Binding a Phage Tail Assembly Protein: A Walk Through One Minibinder Design Run

The site we look at today poses a mixed chemical problem. Its middle is a greasy stretch of helical surface, rich in leucine, isoleucine, methionine and alanine. Around that stretch lie arginines, acids and small polar side chains, and next to it runs a loop near the chain's start, with a lysine, a proline and a tryptophan. A binder has to cover the grease without stranding its own charges, and match the charges at the rim.

The target is a phage tail assembly protein from Alphaproteobacteria, and the sequence shown may be only one domain of it. The binder is a 93-residue helical minibinder. Nothing here was measured in a laboratory: the structures and the binding outcomes are all computational predictions.

Target sequence: MENAKNPAWLVENEDGSITVNYETRPPKIDGTDVKSLKMREPFVEDQLAADRASSNSAEAEITLISNLCEISPEAVRGLTMRQYSRLQTALSVFIG

Starting binder: SQRDRLERLLRNEFVQRALEVLREMSEILGVSDAEYRFARLAFLAALLDADDDEDSAEAFAGHRLFFFFFMYARRVDDETKEKVKRIMEEFLQ

Folding the sequences together gives this model.
Amino acid sequence: MENAKNPAWLVENEDGSITVNYETRPPKIDGTDVKSLKMREPFVEDQLAADRASSNSAEAEITLISNLCEISPEAVRGLTMRQYSRLQTALSVFIG
Amino acid sequence: SQRDRLERLLRNEFVQRALEVLREMSEILGVSDAEYRFARLAFLAALLDADDDEDSAEAFAGHRLFFFFFMYARRVDDETKEKVKRIMEEFLQ
């Protein structure tokens, strides 16, 4: 597998989690600008739970990301596509 | 501008081929039109968020095809999954 360098806004933490930084255009969650989101490493159960909660792969992805970042699915749905795509990139680092 | 950057990305031959592969994978996997459009829009959003360097954009495009495969090929039988995997791997070689 050939890997691109991580973008500057993606930080792999020592505990195995990934932090996604939003220097510009931070998402507003519950009325507050959120400058970073931390995604924990997914377990097999995280994927299984997301699949049980969802009718298709896109909804399962949203559910998985919401659980790993500990924000509501509504907060995920409220992200812009560019804000959301950064979380997809973080998840892709875990899957390797 | 954002529009100029998007236009330049869409003219990149590697990006164009990656988008064609994404569509082919979606068709073989039986992904709904809505899910395909969501995946395509997220793909383009990722490229717009990447550095202006063409090498970075091409690396991101490759990672996005792998991500799509991983997330969407879980709902199909093994023969279909292997077929899609080979198409993706041939492109990424």

In the starting model, binder helices 3 and 4 do most of the work. F67 and M71 cover the greasy middle, L41 and A45 sit on target M81, and D49 pairs with target R82 and R86. Each mutant below is compared with the running best at that point.

1. The first mutant is Y72S/R75H, at the end of binder helix 4 and in the loop after it. It is predicted to bind much worse, so the starting design remains the running best. Y72 packs against target S57, and S72 hardly reaches it. R75 rests on target N56, while H75 finds no lasting partner. Lost side-chain size is a likely reason, though the pair cannot say which mutation costs more.

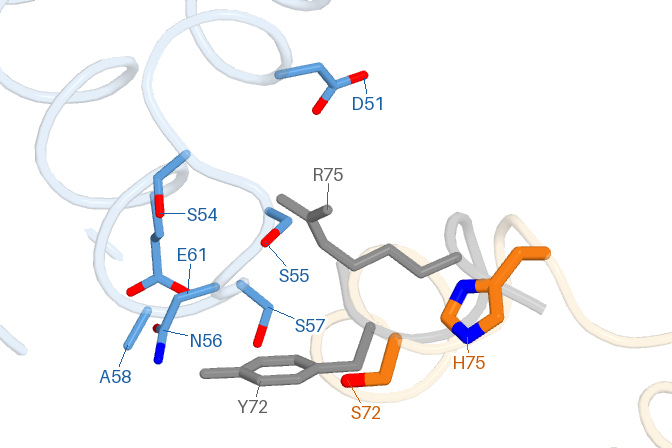
Close-up of Y72S and R75H, with the old side chains in gray, the new ones in orange and target residues including N56, S57 and E61 in blue. Here and below, any dashes link polar atoms that lie close in one sampled model; the text counts only contacts that most of the models share.

2. Next comes R75L alone, in that same loop. This mutant ranks lower than the running best, which stays in place. The arginine's packing on target N56 disappears, and L75 only grazes target D51. Probably a greasy side chain has little to gain among these polar and acidic neighbors. Elsewhere D49 picks up target W9, which evidently does not make up the difference.

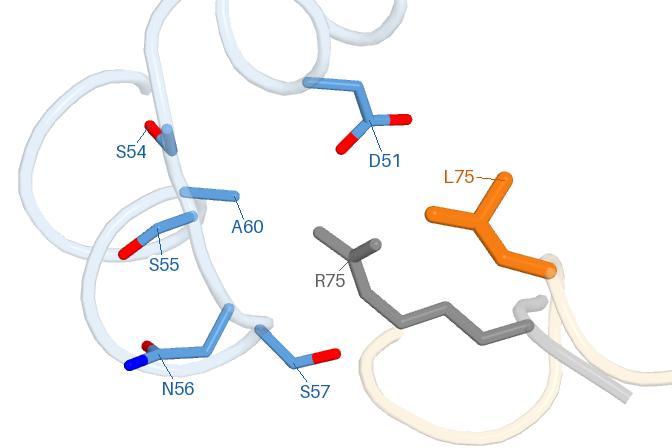
Close-up of R75L beside target residues D51, S54, S55, N56, S57 and A60.

3. The mutant R64A/F70Y changes two positions on helix 4. Its predicted binding is far weaker, and the running best is kept. R64 hydrogen-bonds to target Q88, T89 and the backbone of S85; A64 touches nothing steadily. Y70 still packs on target I95, as F70 does. The lost polar contacts may contribute, but the two mutations are not separated, and some contacts farther away vanish too.

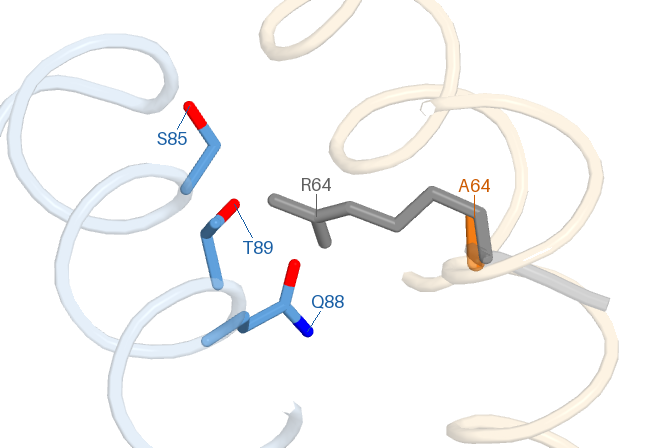
Close-up of R64A near target residues S85, Q88 and T89.

4. Now a mutant with four mutations, E35L/F38M on helix 3 and F67N/M71D on helix 4. It is computed to be very unfavorable, and the running best does not move. The model no longer places this binder reliably, so only the old contacts can be read. E35 holds the backbone of target S57 and A58, F38 packs on A58, M81 and Y84, and F67 and M71 cover E61 and L91. Polar N67 and charged D71 suit that greasy surface poorly, a plausible reason, though no single mutation can be blamed.

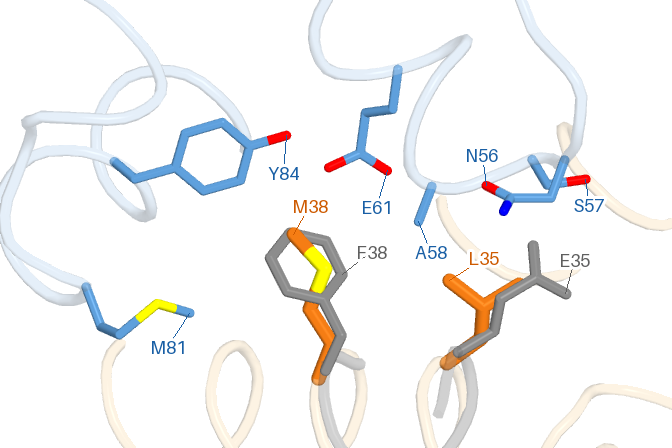
Close-up of E35L and F38M, with the mutant laid onto the earlier design's pose, near target residues N56, S57, A58, E61, M81 and Y84.

5. Q2D/F67H pairs a change on helix 1 with one in the middle of helix 4. The mutant ranks far lower, so the running best carries on. D2 gains salt bridges with target R25 and R82. H67 hydrogen-bonds to target E61 and keeps Q88, but gives up L91, S92 and I95. The likely reason is that a smaller, more polar ring covers the grease less well, and the new charge pairs do not rescue the mutant.

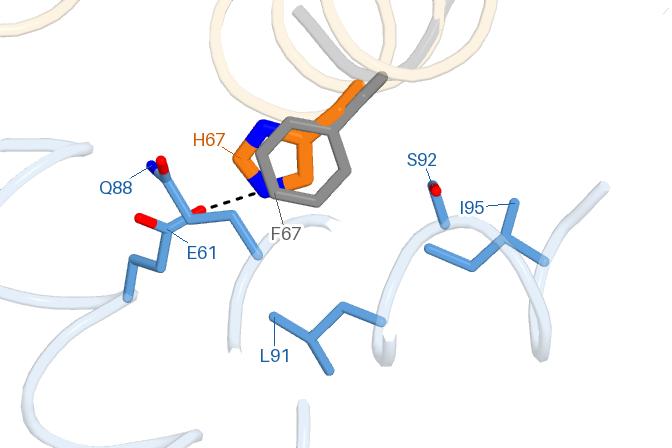
Close-up of F67H among target residues E61, Q88, L91, S92 and I95.

6. In L41F/Y72W, both mutations swap one large side chain for another. Predicted binding is greatly reduced, and the running best is unchanged. F41 still packs on target M81, but W72 barely meets S57, where Y72 packs well. The extra bulk perhaps fits badly at one or both positions. R75 gains contact with target S55, while the backbone hydrogen bond from L48 to target R82 is lost.

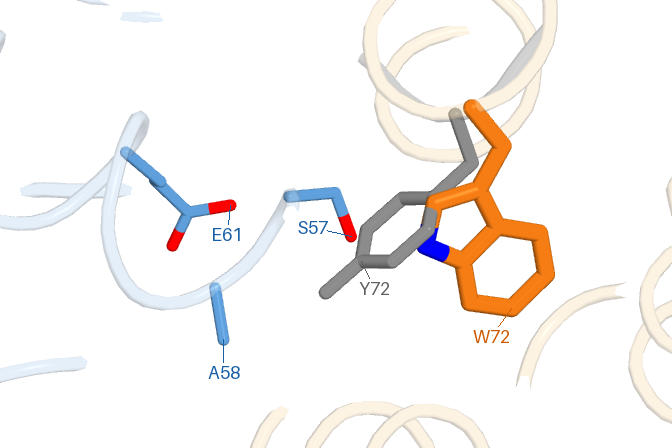
Close-up of Y72W near target residues S57, A58 and E61.

7. L41F then appears alone, on helix 3. It is predicted to bind worse, though not as drastically as the previous pair, and the running best stands. L41 packs on target M81; F41 only brushes it. The wider, stiffer ring probably fits this spot less well than leucine. Since the pair fares worse still, Y72W may add a penalty of its own.

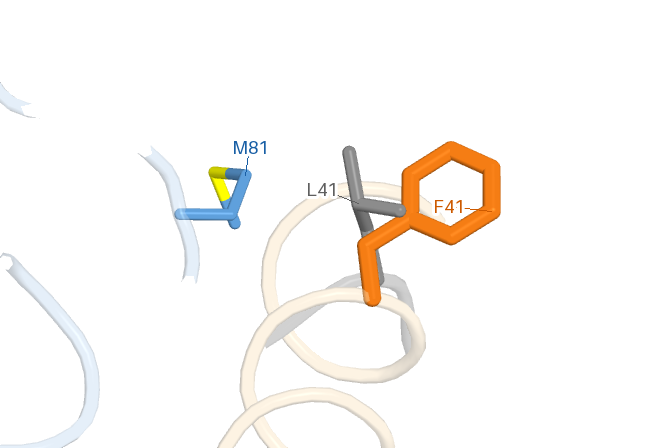
Close-up of L41F beside target residue M81.

8. F67K puts a positive charge in the middle of helix 4. The computed result is much weaker binding, and the running best is retained. F67 spans target E61, Q88, L91, S92 and I95, and with lysine the model finds no dependable pose at all. This is a single mutation, so the loss belongs to it. A charge facing leucine and isoleucine is the likely culprit, even with an acid, target E61, close by.

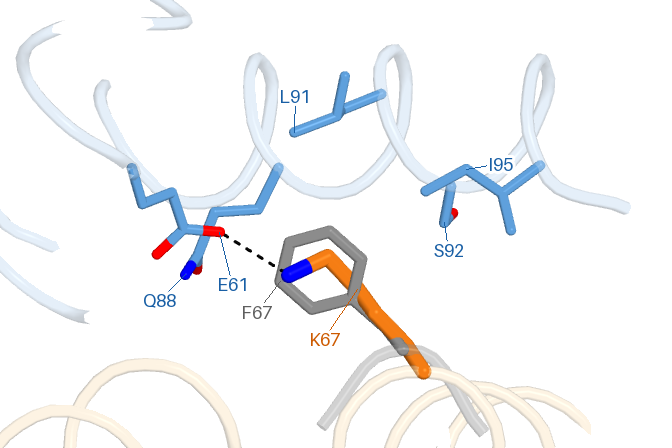
Close-up of F67K with target residues E61, Q88, L91, S92 and I95.

9. E35D/A45Q/F66Y/R74K spreads four mild-looking mutations over helices 3 and 4. This mutant ranks far below the running best, which is kept. Its placement is again unreliable, so the new contacts are unknown. At stake are E35's hydrogen bonds to target S57 and A58, A45's packing on M81 and R82, and R74's salt bridge with D51. One possible reason is that D35 is too short to reach as E35 does, but the group hides the individual effects.

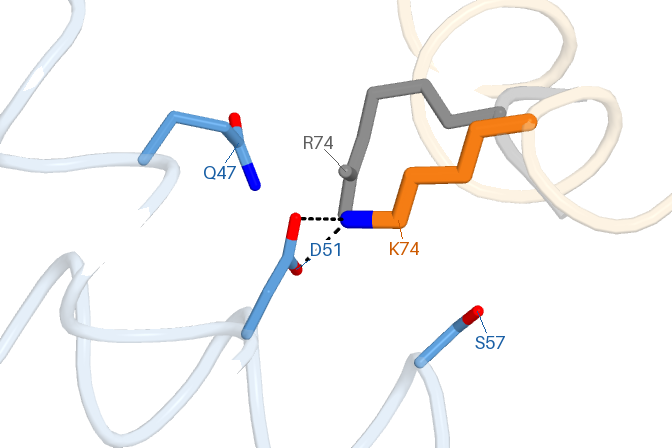
Close-up of R74K near target residues Q47, D51 and S57.

10. A46V/F70L alters one residue on helix 3 and one on helix 4. It is computed to be strongly unfavorable, and the starting design is still the running best. Locally little changes: V46 makes only light contact with target S85 and T89, and L70 packs on I95 as F70 does. The visible losses are R64's hydrogen bonds to S85 and T89, and L48's to R82. These contacts do not fully explain so large a drop.

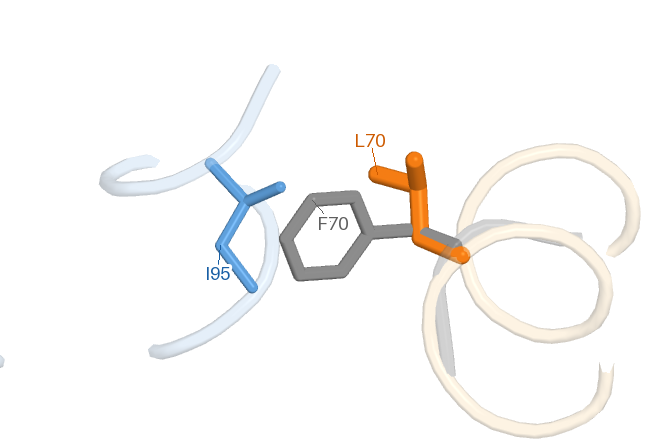
Close-up of F70L beside target residue I95.

11. F60Q/R64S makes two changes on the same face of helix 4. This mutant ranks higher and becomes the new running best. F60 has no steady partner on the target, whereas Q60 hydrogen-bonds to T89. S64 gives up all of R64's contacts, so those are evidently not indispensable in this setting. Trading an idle greasy ring for a polar side chain near a threonine is a reasonable explanation, but the pair shares the credit.

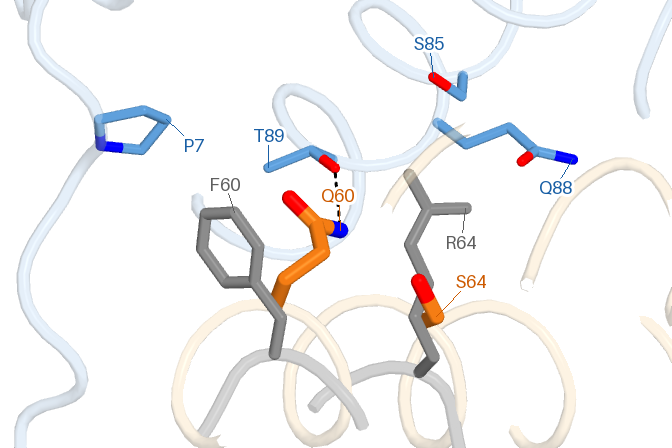
Close-up of F60Q and R64S near target residues P7, S85, Q88 and T89.

12. S56L, near the start of helix 4, is added to that design. Predicted binding is stronger, and S56L is carried forward. S56 touches nothing on the target, while L56 packs on P7 in the target's early loop. Greasy contact with a proline likely helps. Binder D51 and D53 also gain salt bridges with target R82 and K5, although E35 loses its hydrogen bond to A58.

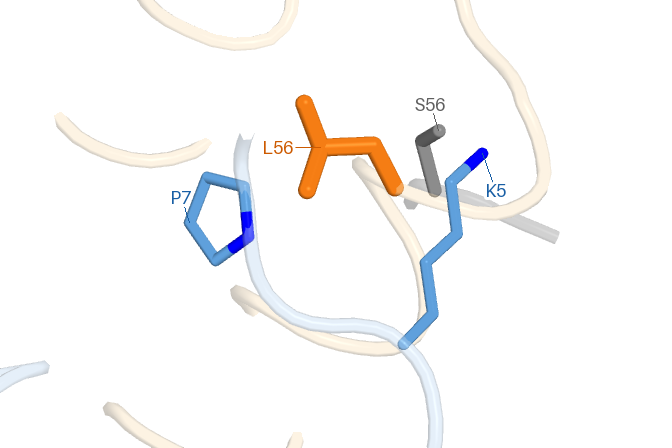
Close-up of S56L near target residues K5 and P7.

13. M71W enlarges a side chain in the middle of helix 4. Predicted binding is essentially unchanged, so the running best keeps M71. W71 holds on to target A60, E61 and L64, adds Q47 and S57, and hydrogen-bonds to the backbone of S57. More contact does not bring a better rank here. Small losses around F38, F67 and F70 may offset the gain.

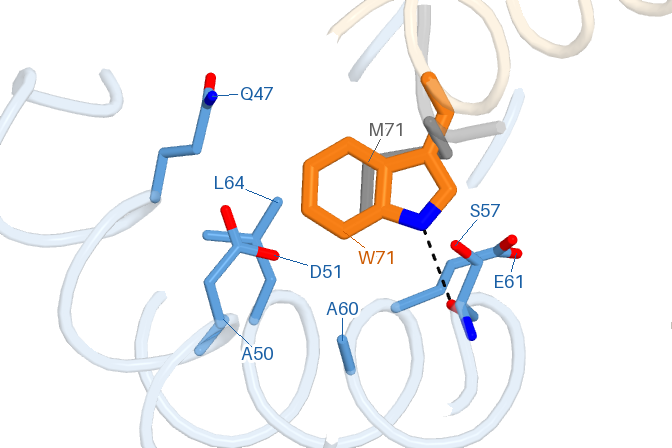
Close-up of M71W with target residues Q47, A50, D51, S57, A60, E61 and L64.

14. D49E/L56F/R74E/L92F touches helices 3, 4 and 5. The mutant is predicted to bind far worse, and the running best holds. No trustworthy pose comes out, so the new contacts cannot be read. In the running best, D49 pairs with target R82 and R86, L56 packs on P7, and R74 pairs with D51. E74 would set an acid against that aspartate, a likely source of repulsion, but four mutations share the blame.

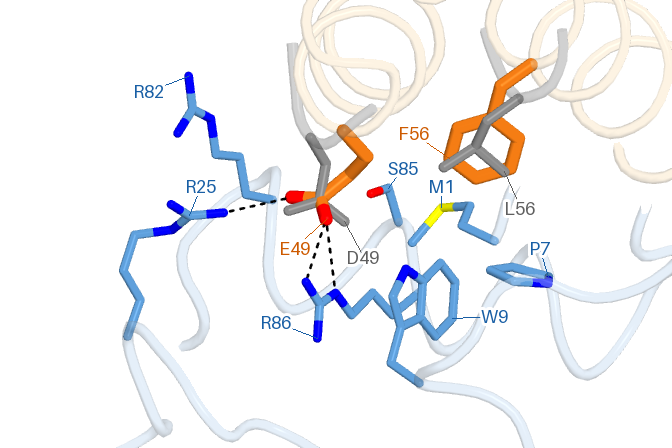
Close-up of D49E and L56F near target residues including P7, W9, R82 and R86.

15. A42L/D55E/H63R/M71W combines one mutation on helix 3 with three on helix 4. It ranks higher, and all four mutations enter the running best. L42 packs firmly on target M81, Y84, S85 and Q88, where A42 only skims the surface. E55 reaches K5 more fully than D55. R63 leaves T89 and S92 to hydrogen-bond with N6 and the backbone of A4 and K5. Longer side chains probably help by reaching more of the target. M71W alone was neutral, so the gain likely involves the other three, which are not separated.

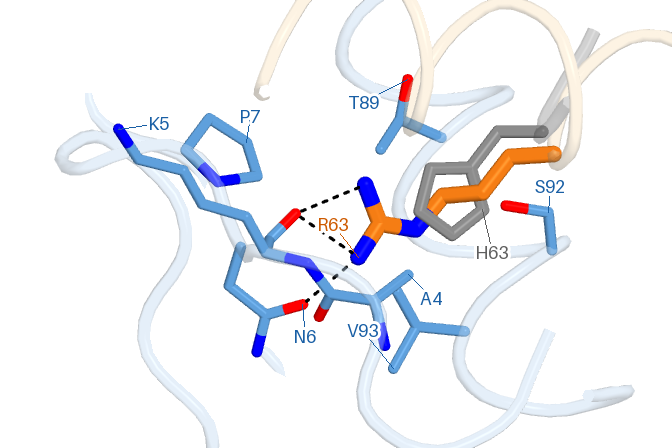
Close-up of H63R near target residues including A4, K5, N6, T89 and S92.

16. F67L returns to the middle of helix 4. This mutant is predicted to bind about as well as the running best, which keeps F67. L67 still packs on target Q88, L91 and I95, though it lets go of E61 and S92. Leucine is smaller but just as greasy, which probably explains why so little changes.

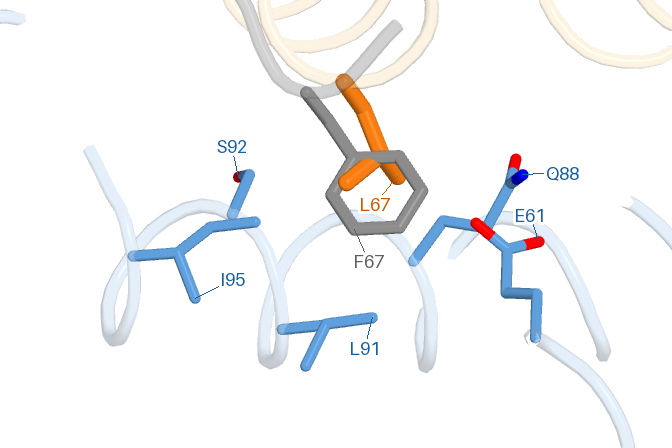
Close-up of F67L with target residues E61, Q88, L91, S92 and I95.

17. E35H/E55R replaces two acids, one on helix 3 and one on helix 4. Predicted binding is much weaker, and the running best survives. H35 still packs on target N56 but loses the hydrogen bond to the backbone of S57. R55 has only slight contact with K5, which E55 packs against. Two positive charges at that spot probably repel, though the share of each mutation is unknown.

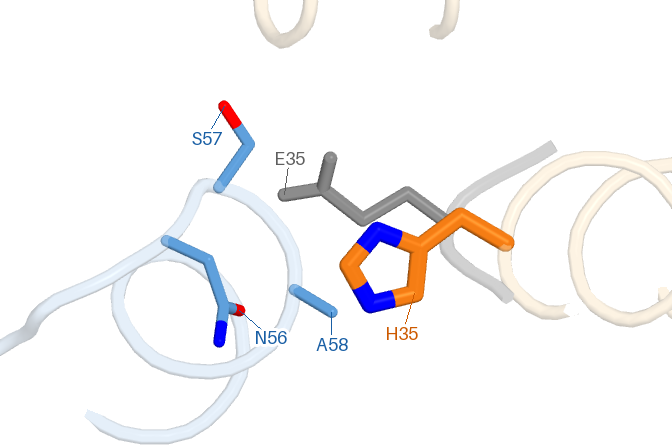
Close-up of E35H near target residues N56, S57 and A58.

18. R5K, on helix 1, swaps one positive side chain for another. The predicted binding does not change appreciably, and the running best keeps R5. R5 sits close to target R82, a like charge, and K5 of the binder has no steady contact. Losing that awkward neighbor might have helped, yet it makes no clear difference.

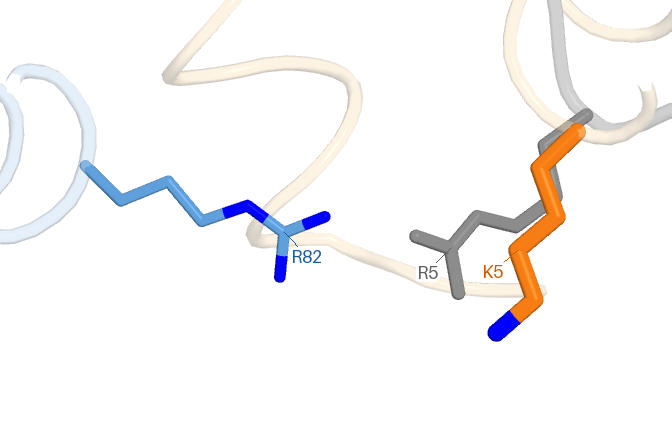
Close-up of R5K near target residue R82.

The overall best is therefore the mutant from paragraph 15. Relative to the start it carries A42L, D55E, S56L, F60Q, H63R, R64S and M71W, and its predicted binding is far stronger.

Final binder: SQRDRLERLLRNEFVQRALEVLREMSEILGVSDAEYRFARLLFLAALLDADDDEELAEAQAGRSLFFFFFWYARRVDDETKEKVKRIMEEFLQ

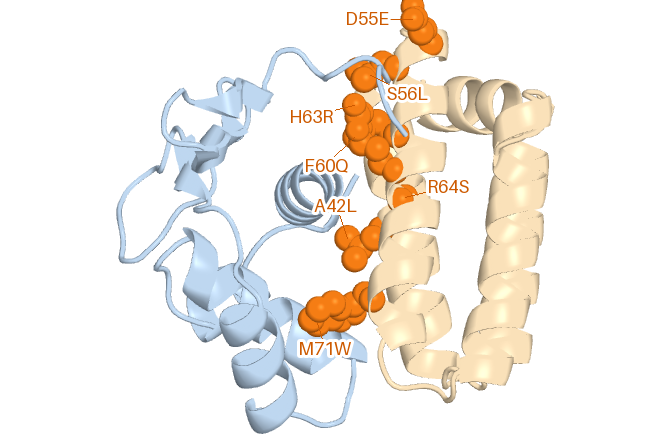
The whole final complex, with the target in pale blue, the binder in pale orange and the side chains that differ from the start as orange spheres.

So what does this target want from a binder? The predictions favor a greasy side chain at position 67, facing target L91 and I95. Phenylalanine and leucine do about equally well there, lysine alone is very costly, and histidine and asparagine appear only in failing groups. Position 41 prefers leucine to phenylalanine against M81. Position 71 accepts methionine or tryptophan.

Toward the target's early loop, leucine at 56 is a clear predicted gain over serine. Glutamine at 60 came with serine at 64, and leucine at 42, glutamate at 55 and arginine at 63 came together with W71, so their separate worth is open.

At the rim, charge should be matched. In the final model, binder D49 and D51 answer target R82, and E55 lies against K5. Arginine at 75 beats leucine when tested alone. Glutamate at 35, tyrosine at 72 and arginine at 74 also look worth keeping, but their replacements failed only in company.

What the predictions advise against is a charge in the greasy middle, a positive side chain facing target K5, an acid facing target D51, and the assumption that more contacts must mean better binding.